Biochemist: The target is a winged helix-turn-helix domain-containing protein from Pseudomonadota.

Target sequence: MNTRLHLARARRAWPILVRAAARRSPLTYGELTAKMGLHWRAAGWFLGVIQRHCAASGEPRLQAFAVNKQTRRPGKGYAGKRGARAHEKELDRVRAHRWSKKAPF

Starting nanobody, numbered sequentially along the chain: EVQLVESGGGLVQPGRSLTLSCAASGFTFSNYAMGWYRQAPGKQRELVAAIYYDNGEYADSVKGRFTISRDNAKNSIYLQMNSLRPEDTALYYCARLVLGPKYRADVWGQGTQVTVSS

Computed backbone of the complex, before any changes:
């Protein structure tokens, strides 16, 4: 079990998600992992890192910009409310927030 | 108060299955990685499975036989243990995990005993 790998992948994913937020365009788990050269199943590990960081820092949930292909909403591991209205509110909070392009961890 | 309560342990024959459950309370469950540890008599406690977000990660000794899962609506994690062996006999602990160079537990349950014997 390798938390260093999950941390490294989360650092790579962070600017990708910040860019997705700036474009107002969520990425599917497959699109996100493809930009990283990873299989889509890898996303949950590094998104967990981002989710934990955002909760600890009181920042919006940046991981809200990673979504399931079919539903266009976050999957079961997402800590926020998964309903469409709640998800849209969180996307708005993420877009309004000033993000460092480098991961803060 | 932060609490983790395990259940589902028991005595089973080799080759059989068990499901362990862990109910969490007192914290925002969905924000945390969670894990299952086990401790056999005379041995060190070892991490056997961890779950980040919705993905499981496993020790080599249980990979392919054990499956960790979580239900954020019920504040619970589970460990499905298939093809049990006498070597799986241990006290199994639910744990809340924190980030670092290695997995580290900051909250423990009381444990549930699993005994695999003919």
């Amino acid at each position: 079990m390798n938390t260093r790998l999950h941390l490294a992948r989360a650092r790579r994913a962070w600017p990708i998600l910040v860019r997705a937020a700036a474009r107002r365009s969520p990425l599917t788990y497959g699109e996100l992992t493809a930009k990283m050269g990873l299989h889509w199943r890898a996303a949950g590990w590094f998104l967990g890192v981002i989710q934990r960081h955002c909760a600890a820092s009181g920042e919006p949930r940046l991981q809200a910009f990673a979504v399931n292909k079919q539903t266009r909403r976050p999957g079961k591991g997402y800590a926020g409310k998964r309903g469409a209205r709640a998800h849209e509110k969180e996307l708005d909070r993420v877009r309004a927030h000033r993000w460092s392009k480098k991961a803060p961890f | 108060e932060v609490q983790l309560v395990e259940s589902g342990g028991g005595l089973v024959q080799p080759g059989r299955s068990l499901t362990l459950s862990c109910a969490a309370s007192g914290f925002t469950f969905s924000n945390y990685a969670m894990g299952w540890y086990r401790q056999a008599p005379g041995k060190q406690r070892e991490l056997v499975a961890a779950i980040y977000y919705d993905n499981g990660e496993y020790a080599d000794s249980v990979k392919g036989r054990f499956t960790i899962s979580r239900d954020n609506a019920k504040n619970s994690i589970y460990l499905q243990m298939n093809s049990l062996r006498p070597e799986d006999t241990a006290l199994y602990y639910c744990a809340r995990l924190v980030l670092g160079p290695k997995y580290r537990a900051d909250v423990w349950g009381q444990g549930t005993q699993v005994t695999v014997s003919s």

Structural biologist: All structures and binding outcomes here are computed predictions, not measurements.

Biochemist: After N31S, in CDR1, does the binder attach to the target better than before?

Structural biologist: Yes, it is predicted to attach far better. The starting design cannot be placed reliably on the target, whereas this mutant can, with S31 hydrogen-bonding to target R52. Serine's short reach may position its hydroxyl well for that arginine. This becomes the running best.

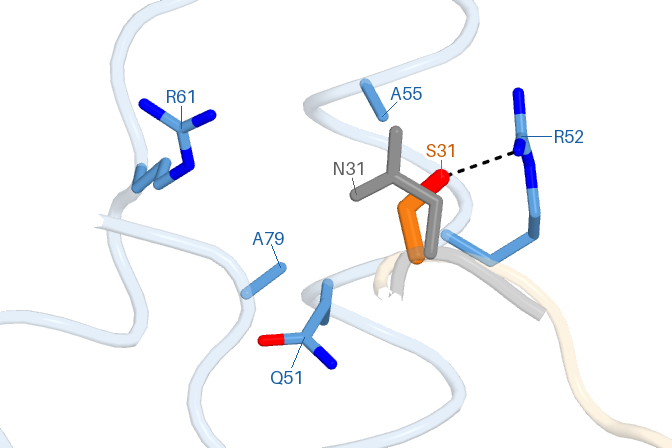
N31S beside target Q51, R52 and A79, with the old side chain gray, the new one orange and target residues blue. In every panel, a dashed line is a polar contact in that particular model; only those that persist from model to model count as bonds in the text.

Biochemist: Is binding preserved when Y52G is added in CDR2?

Structural biologist: No, predicted binding drops sharply. Binder Y52 rests against target H6 and W45, while the glycine mutant sits differently, with G52 just grazing target Y78 and A79. Removing the whole side chain may cost support at W45 or make the loop too flexible. The running best stands.

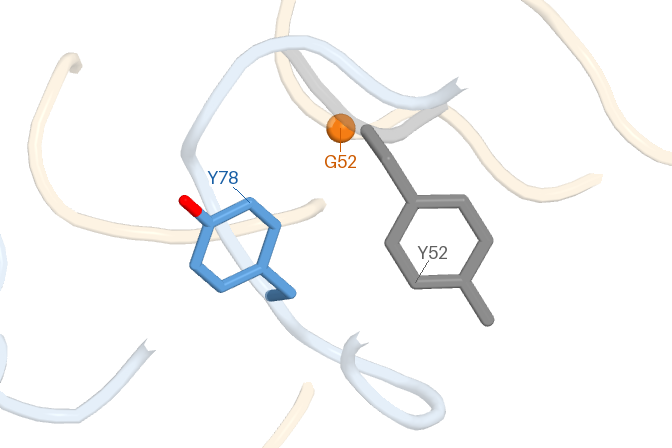
Y52G near target Y78, with the old binder laid onto the new pose.

Biochemist: Does Y103I, in CDR3, strengthen binding?

Structural biologist: Yes, modelled binding is stronger. The tyrosine contacts target M1 and T3, and isoleucine keeps only T3. Elsewhere, binder Y32 gains a hydrogen bond to target R52 and binder A50 meets target M1 and W45, although binder Y52 and L99 lose target H6 and V49, respectively. The benefit may come from this wider resettling. The running best now carries N31S and Y103I.

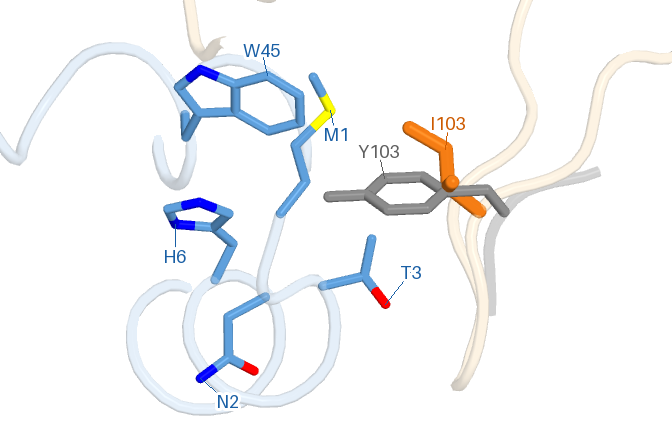
Y103I with target M1, T3, H6 and W45.

Biochemist: Is the CDR2 mutant E57F a better binder than the running best?

Structural biologist: No, it is predicted to be much poorer. Binder E57 lies against target M1, H6 and W45 and hydrogen-bonds to the histidine. Phenylalanine cannot make that bond, which may be why no dependable binding arrangement emerges.

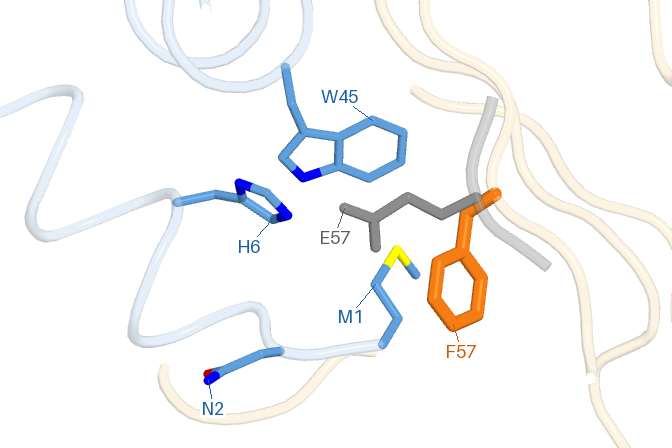
E57F with target M1, H6 and W45.

Biochemist: Does the binder attach better after S31Y, in CDR1?

Structural biologist: No, it is expected to attach far less well. Tyrosine trades the hydrogen bond to target R52 for contact with target A55 and A79. Binder A33 gains target W45, but binder S30 loses its bond to the target A79 backbone, and binder Y53 parts from target Y29. The ring seems to disturb its neighbours.

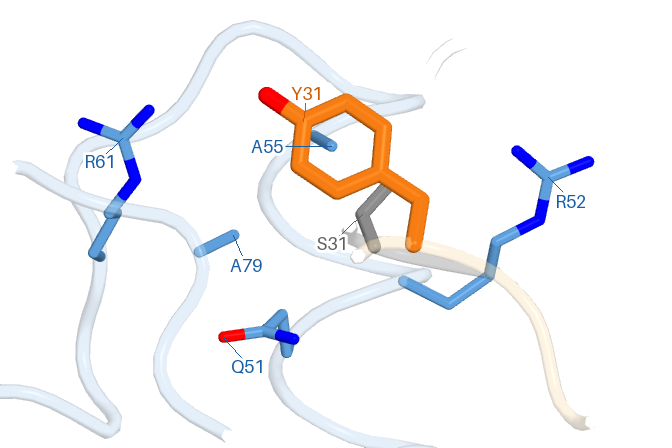
S31Y with target R52, A55 and A79.

Biochemist: Is binding preserved in the CDR2 mutant E57T?

Structural biologist: No, computed binding is greatly reduced, and the binder's placement becomes uncertain. Threonine is polar, but shorter than glutamate and uncharged. It probably cannot reproduce the bond to target H6 while also lying against target M1 and W45.

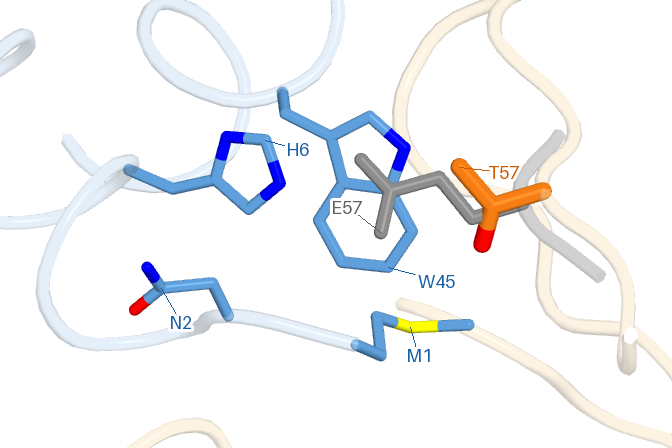
E57T with target M1, H6 and W45.

Biochemist: Does A50L, in CDR2, strengthen binding?

Structural biologist: No, predicted binding gets much weaker. The methyl group of binder A50 fits against target M1 and W45, and with leucine there is no convincing complex. The surroundings are hydrophobic, but apparently too tight for a larger side chain.

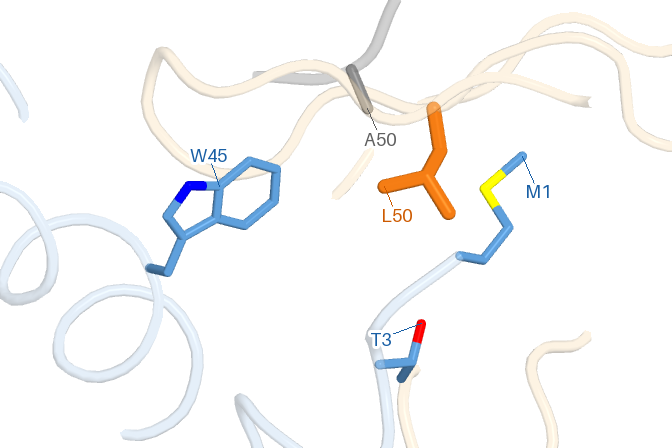
A50L with target M1, T3 and W45.

Biochemist: With A50M at the same position, is the binder better than the running best?

Structural biologist: No, it is modelled as far poorer. Methionine keeps target M1 but loses W45. Binder Y53 also loses packing against target Y29, binder E57 against target H6, and the binder N55 backbone no longer bonds to target W45. Even flexible bulk seems to displace CDR2.

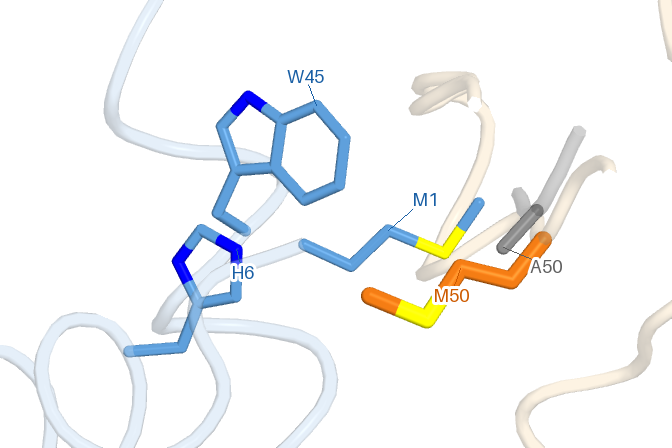
A50M with target M1, H6 and W45.

Biochemist: After P101F, in CDR3, does the binder attach better?

Structural biologist: No, it is predicted to attach about as before. Either residue hydrogen-bonds to target T3 through its backbone. Phenylalanine adds contact with target R4 to no evident benefit, so the running best keeps proline.

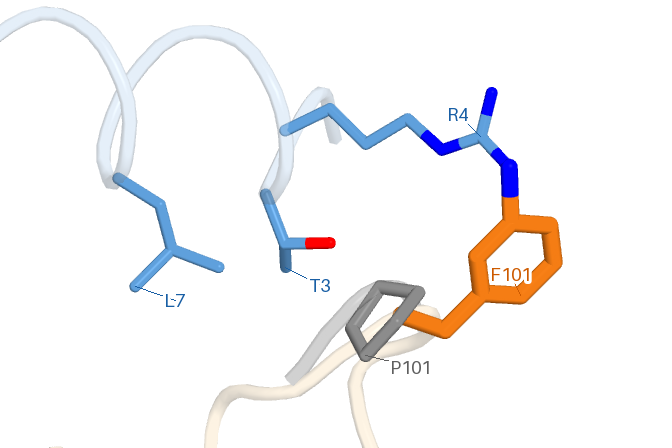
P101F with target T3, R4 and L7.

Biochemist: Does binding hold up with A50F, in CDR2?

Structural biologist: No, it falls steeply in the prediction. Alanine's fit against target M1 and W45 gives way to a complex that cannot be modelled with confidence. Taken with leucine and methionine, this suggests a size limit at binder position 50.

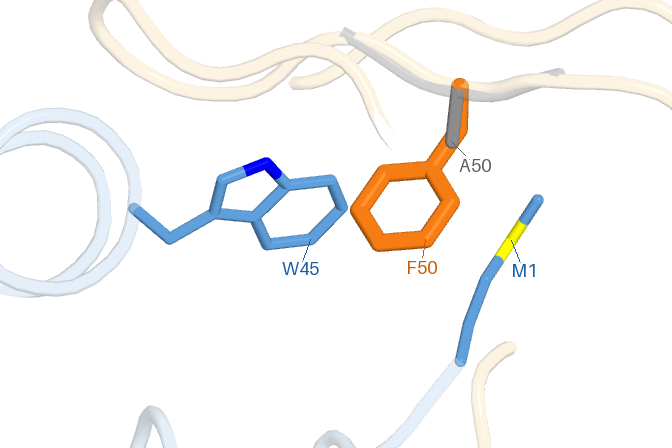
A50F near target M1 and W45, with the mutant laid onto the earlier design's pose.

Biochemist: Does Y53N, also in CDR2, strengthen binding?

Structural biologist: No, computed binding is far weaker. Binder Y53 hydrogen-bonds to target Y29 and nestles among target Y29, G44, L47, G48, Q51, G77 and Y78. Glycines leave backbone exposed, which suits a flat ring. Asparagine presumably cannot cover that surface, and the mutant has no reliable placement.

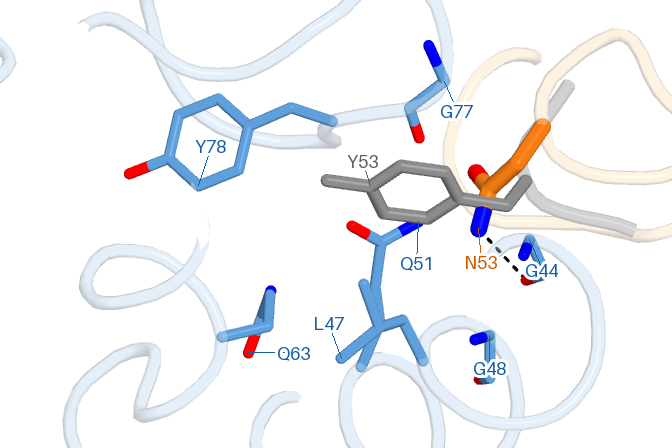
Y53N with target G44, L47, G48, Q51, G77 and Y78.

Biochemist: Is the CDR3 mutant L99Y a better binder than the running best?

Structural biologist: No, it is expected to be much poorer. Leucine touches target T3 and W45, while tyrosine retains only T3. The binder P101 backbone also loses its bond to target T3, and binder Y53 its packing against target Y29. The longer, rigid side chain may fit badly beside the tryptophan.

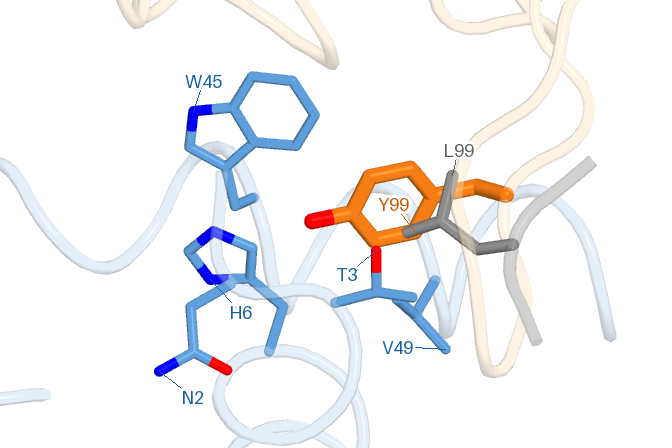
L99Y with target T3, W45 and V49.

Biochemist: Does the binder attach better after G56Y, in CDR2?

Structural biologist: No, it is predicted to attach far less well. Binder G56 only brushes target W45, yet tyrosine leaves the binding mode unresolved. That slight contact explains little; the loop may need glycine's small size or backbone freedom.

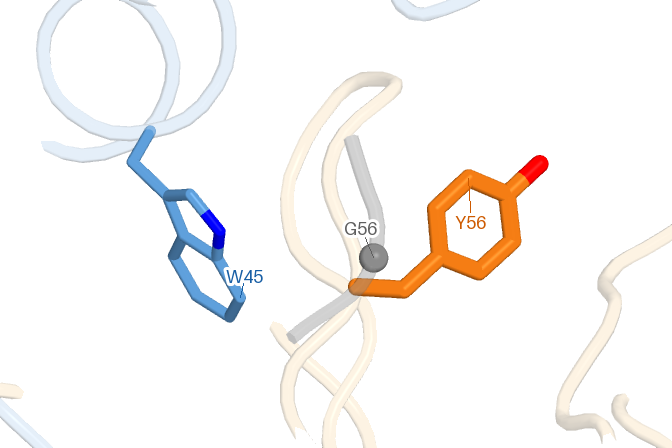
G56Y beside target W45.

Biochemist: Is binding preserved with S31N, which restores the starting CDR1 residue?

Structural biologist: No, modelled binding is reduced. Asparagine skims target Q51, R52, A55, R61 and A79 without serine's hydrogen bond to R52. As with tyrosine here, binder S30 loses its bond to target A79 and binder Y53 loses target Y29. Serine stays.

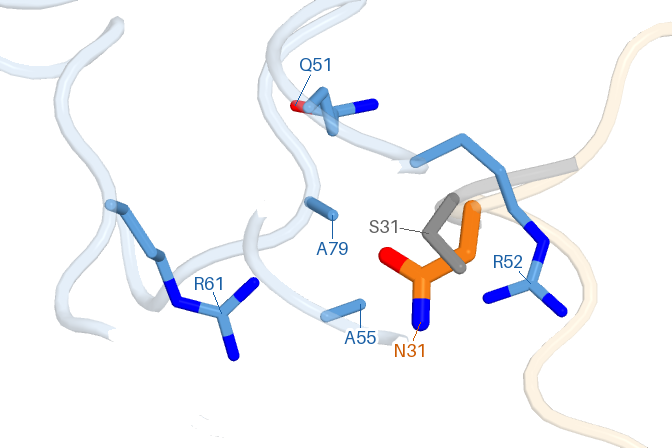
S31N with target Q51, R52, A55, R61 and A79.

Biochemist: Does N55Y, in CDR2, strengthen binding?

Structural biologist: No, predicted binding gets weaker. Binder N55 hydrogen-bonds to the target R41 backbone and, through its own backbone, to target W45. Tyrosine lies against target G44 and W45 but makes neither bond. Binder L99 gains target V49, while binder A50, Y52 and Y53 lose interactions with target M1, G48 and Y29, respectively. The new packing apparently fails to compensate.

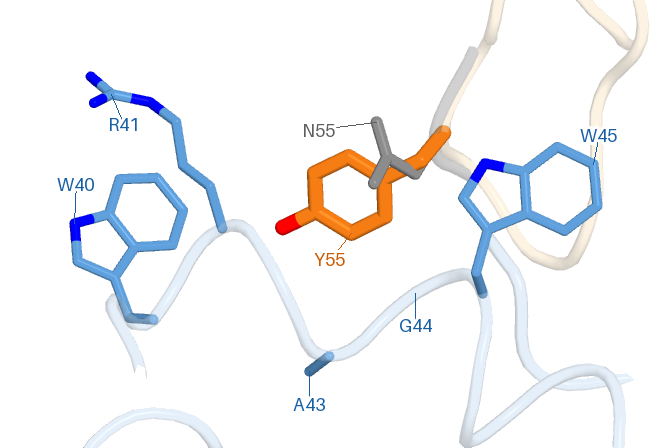
N55Y with target R41, G44 and W45.

Biochemist: Is the CDR1 mutant Y32D a better binder than the running best?

Structural biologist: No, it is computed to be far poorer, with no trustworthy docking arrangement. Binder Y32 both leans on target R52 and hydrogen-bonds to it. Aspartate offers a complementary charge, but probably lacks the reach and broad face that tyrosine presents to the arginine.

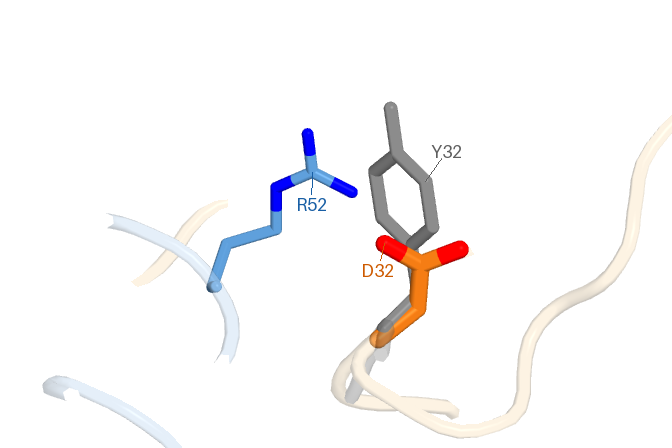
Y32D near target R52, with the mutant laid onto the earlier design's pose.

Biochemist: After N55G, in CDR2, does the binder attach better?

Structural biologist: No, it is modelled as attaching less well. Glycine gives up the bonds to target R41 and W45 and hardly reaches the tryptophan. Binder Y53 and D54 gain backbone hydrogen bonds with the target G44 backbone, but these seem not to replace what asparagine provides.

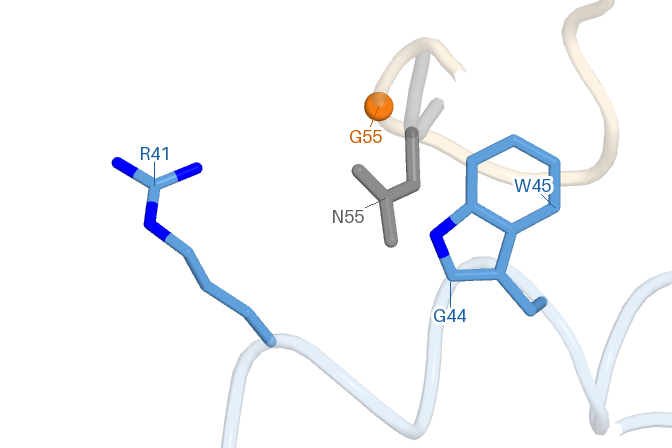
N55G with target R41, G44 and W45.

Biochemist: Is binding preserved in the CDR2 mutant Y52A?

Structural biologist: Preserved and improved, according to the prediction. In the running best, binder Y52 contacts target W45, G48 and V49 and hydrogen-bonds to the G48 backbone. Alanine keeps only W45, so contacts alone do not explain the gain. A methyl group may ease crowding while giving support that glycine lacks, though Y52G comes from an earlier background. Y52A joins N31S and Y103I in the running best.

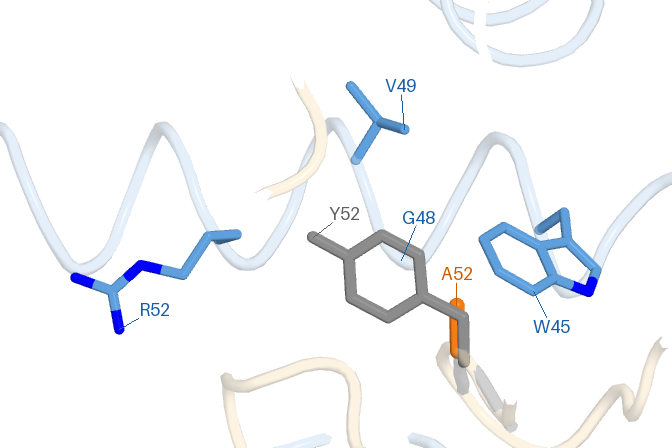
Y52A with target W45, G48, V49 and R52.

Biochemist: Does A52L, at that same position, strengthen binding?

Structural biologist: No, predicted binding gets much weaker. Leucine keeps target W45 and adds H6, and binder E57 gains a bond to the target N2 backbone. However, binder Y53 loses packing against target Y29, and binder L99 against target W45. The branched side chain may shift these neighbours out of place, and alanine stays.

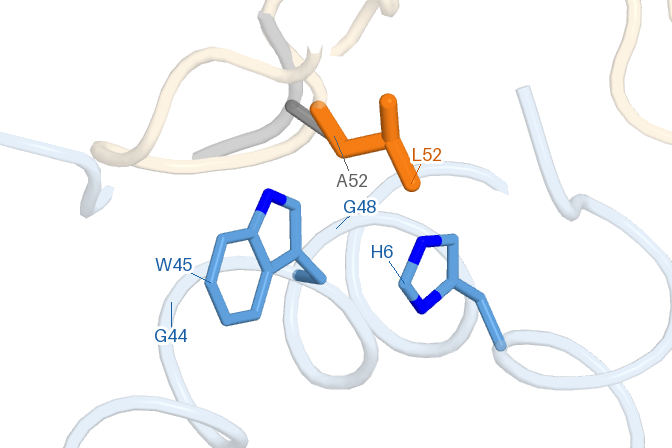
A52L with target H6, G44, W45 and G48.

Biochemist: Which design is best overall?

Structural biologist: The one carrying N31S, Y52A and Y103I. It has a confidently modelled interface and is predicted to bind far better than the start.

Its sequence: EVQLVESGGGLVQPGRSLTLSCAASGFTFSSYAMGWYRQAPGKQRELVAAIAYDNGEYADSVKGRFTISRDNAKNSIYLQMNSLRPEDTALYYCARLVLGPKIRADVWGQGTQVTVSS

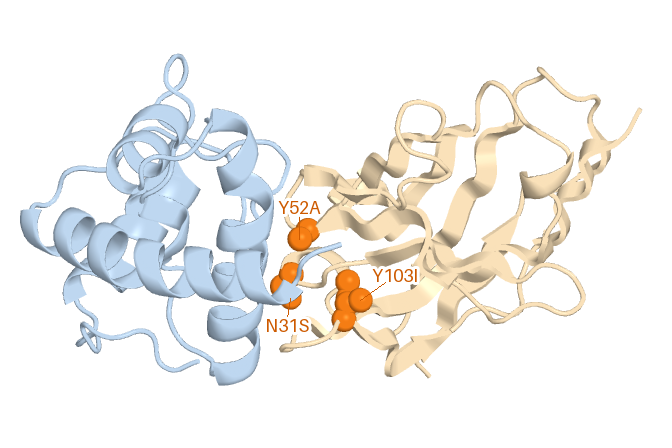
The whole final complex, with the target pale blue, the binder pale orange and the side chains changed by N31S, Y52A and Y103I as orange spheres.

Biochemist: What does this target want from a binder?

Structural biologist: The predictions favor a close fit around target W45, which binder A50, A52, N55, E57 and L99 all touch. Alanine is preferred at binder positions 50 and 52, and leucine over tyrosine at 99. The polar members add hydrogen bonds, N55 to target R41 and W45, and E57 to target H6.

Beyond that cluster, they favor tyrosine at binder position 53, spanning the target surface around G44, G48 and Y78 and bonding to target Y29. In CDR1, a small hydroxyl at 31 and tyrosine at 32 hold target R52, while binder S30 bonds to target Q51 and A79. In CDR3, isoleucine is preferred to tyrosine at 103, and 101 accepts either proline or phenylalanine.

They disfavor added bulk at binder positions 31, 50 and 56, glycine or leucine at 52, and the replacements seen for the hydrogen-bonding residues at 32, 53, 55 and 57. A larger side chain can gain a contact while costing its neighbours theirs, so each change is best judged across the whole predicted interface.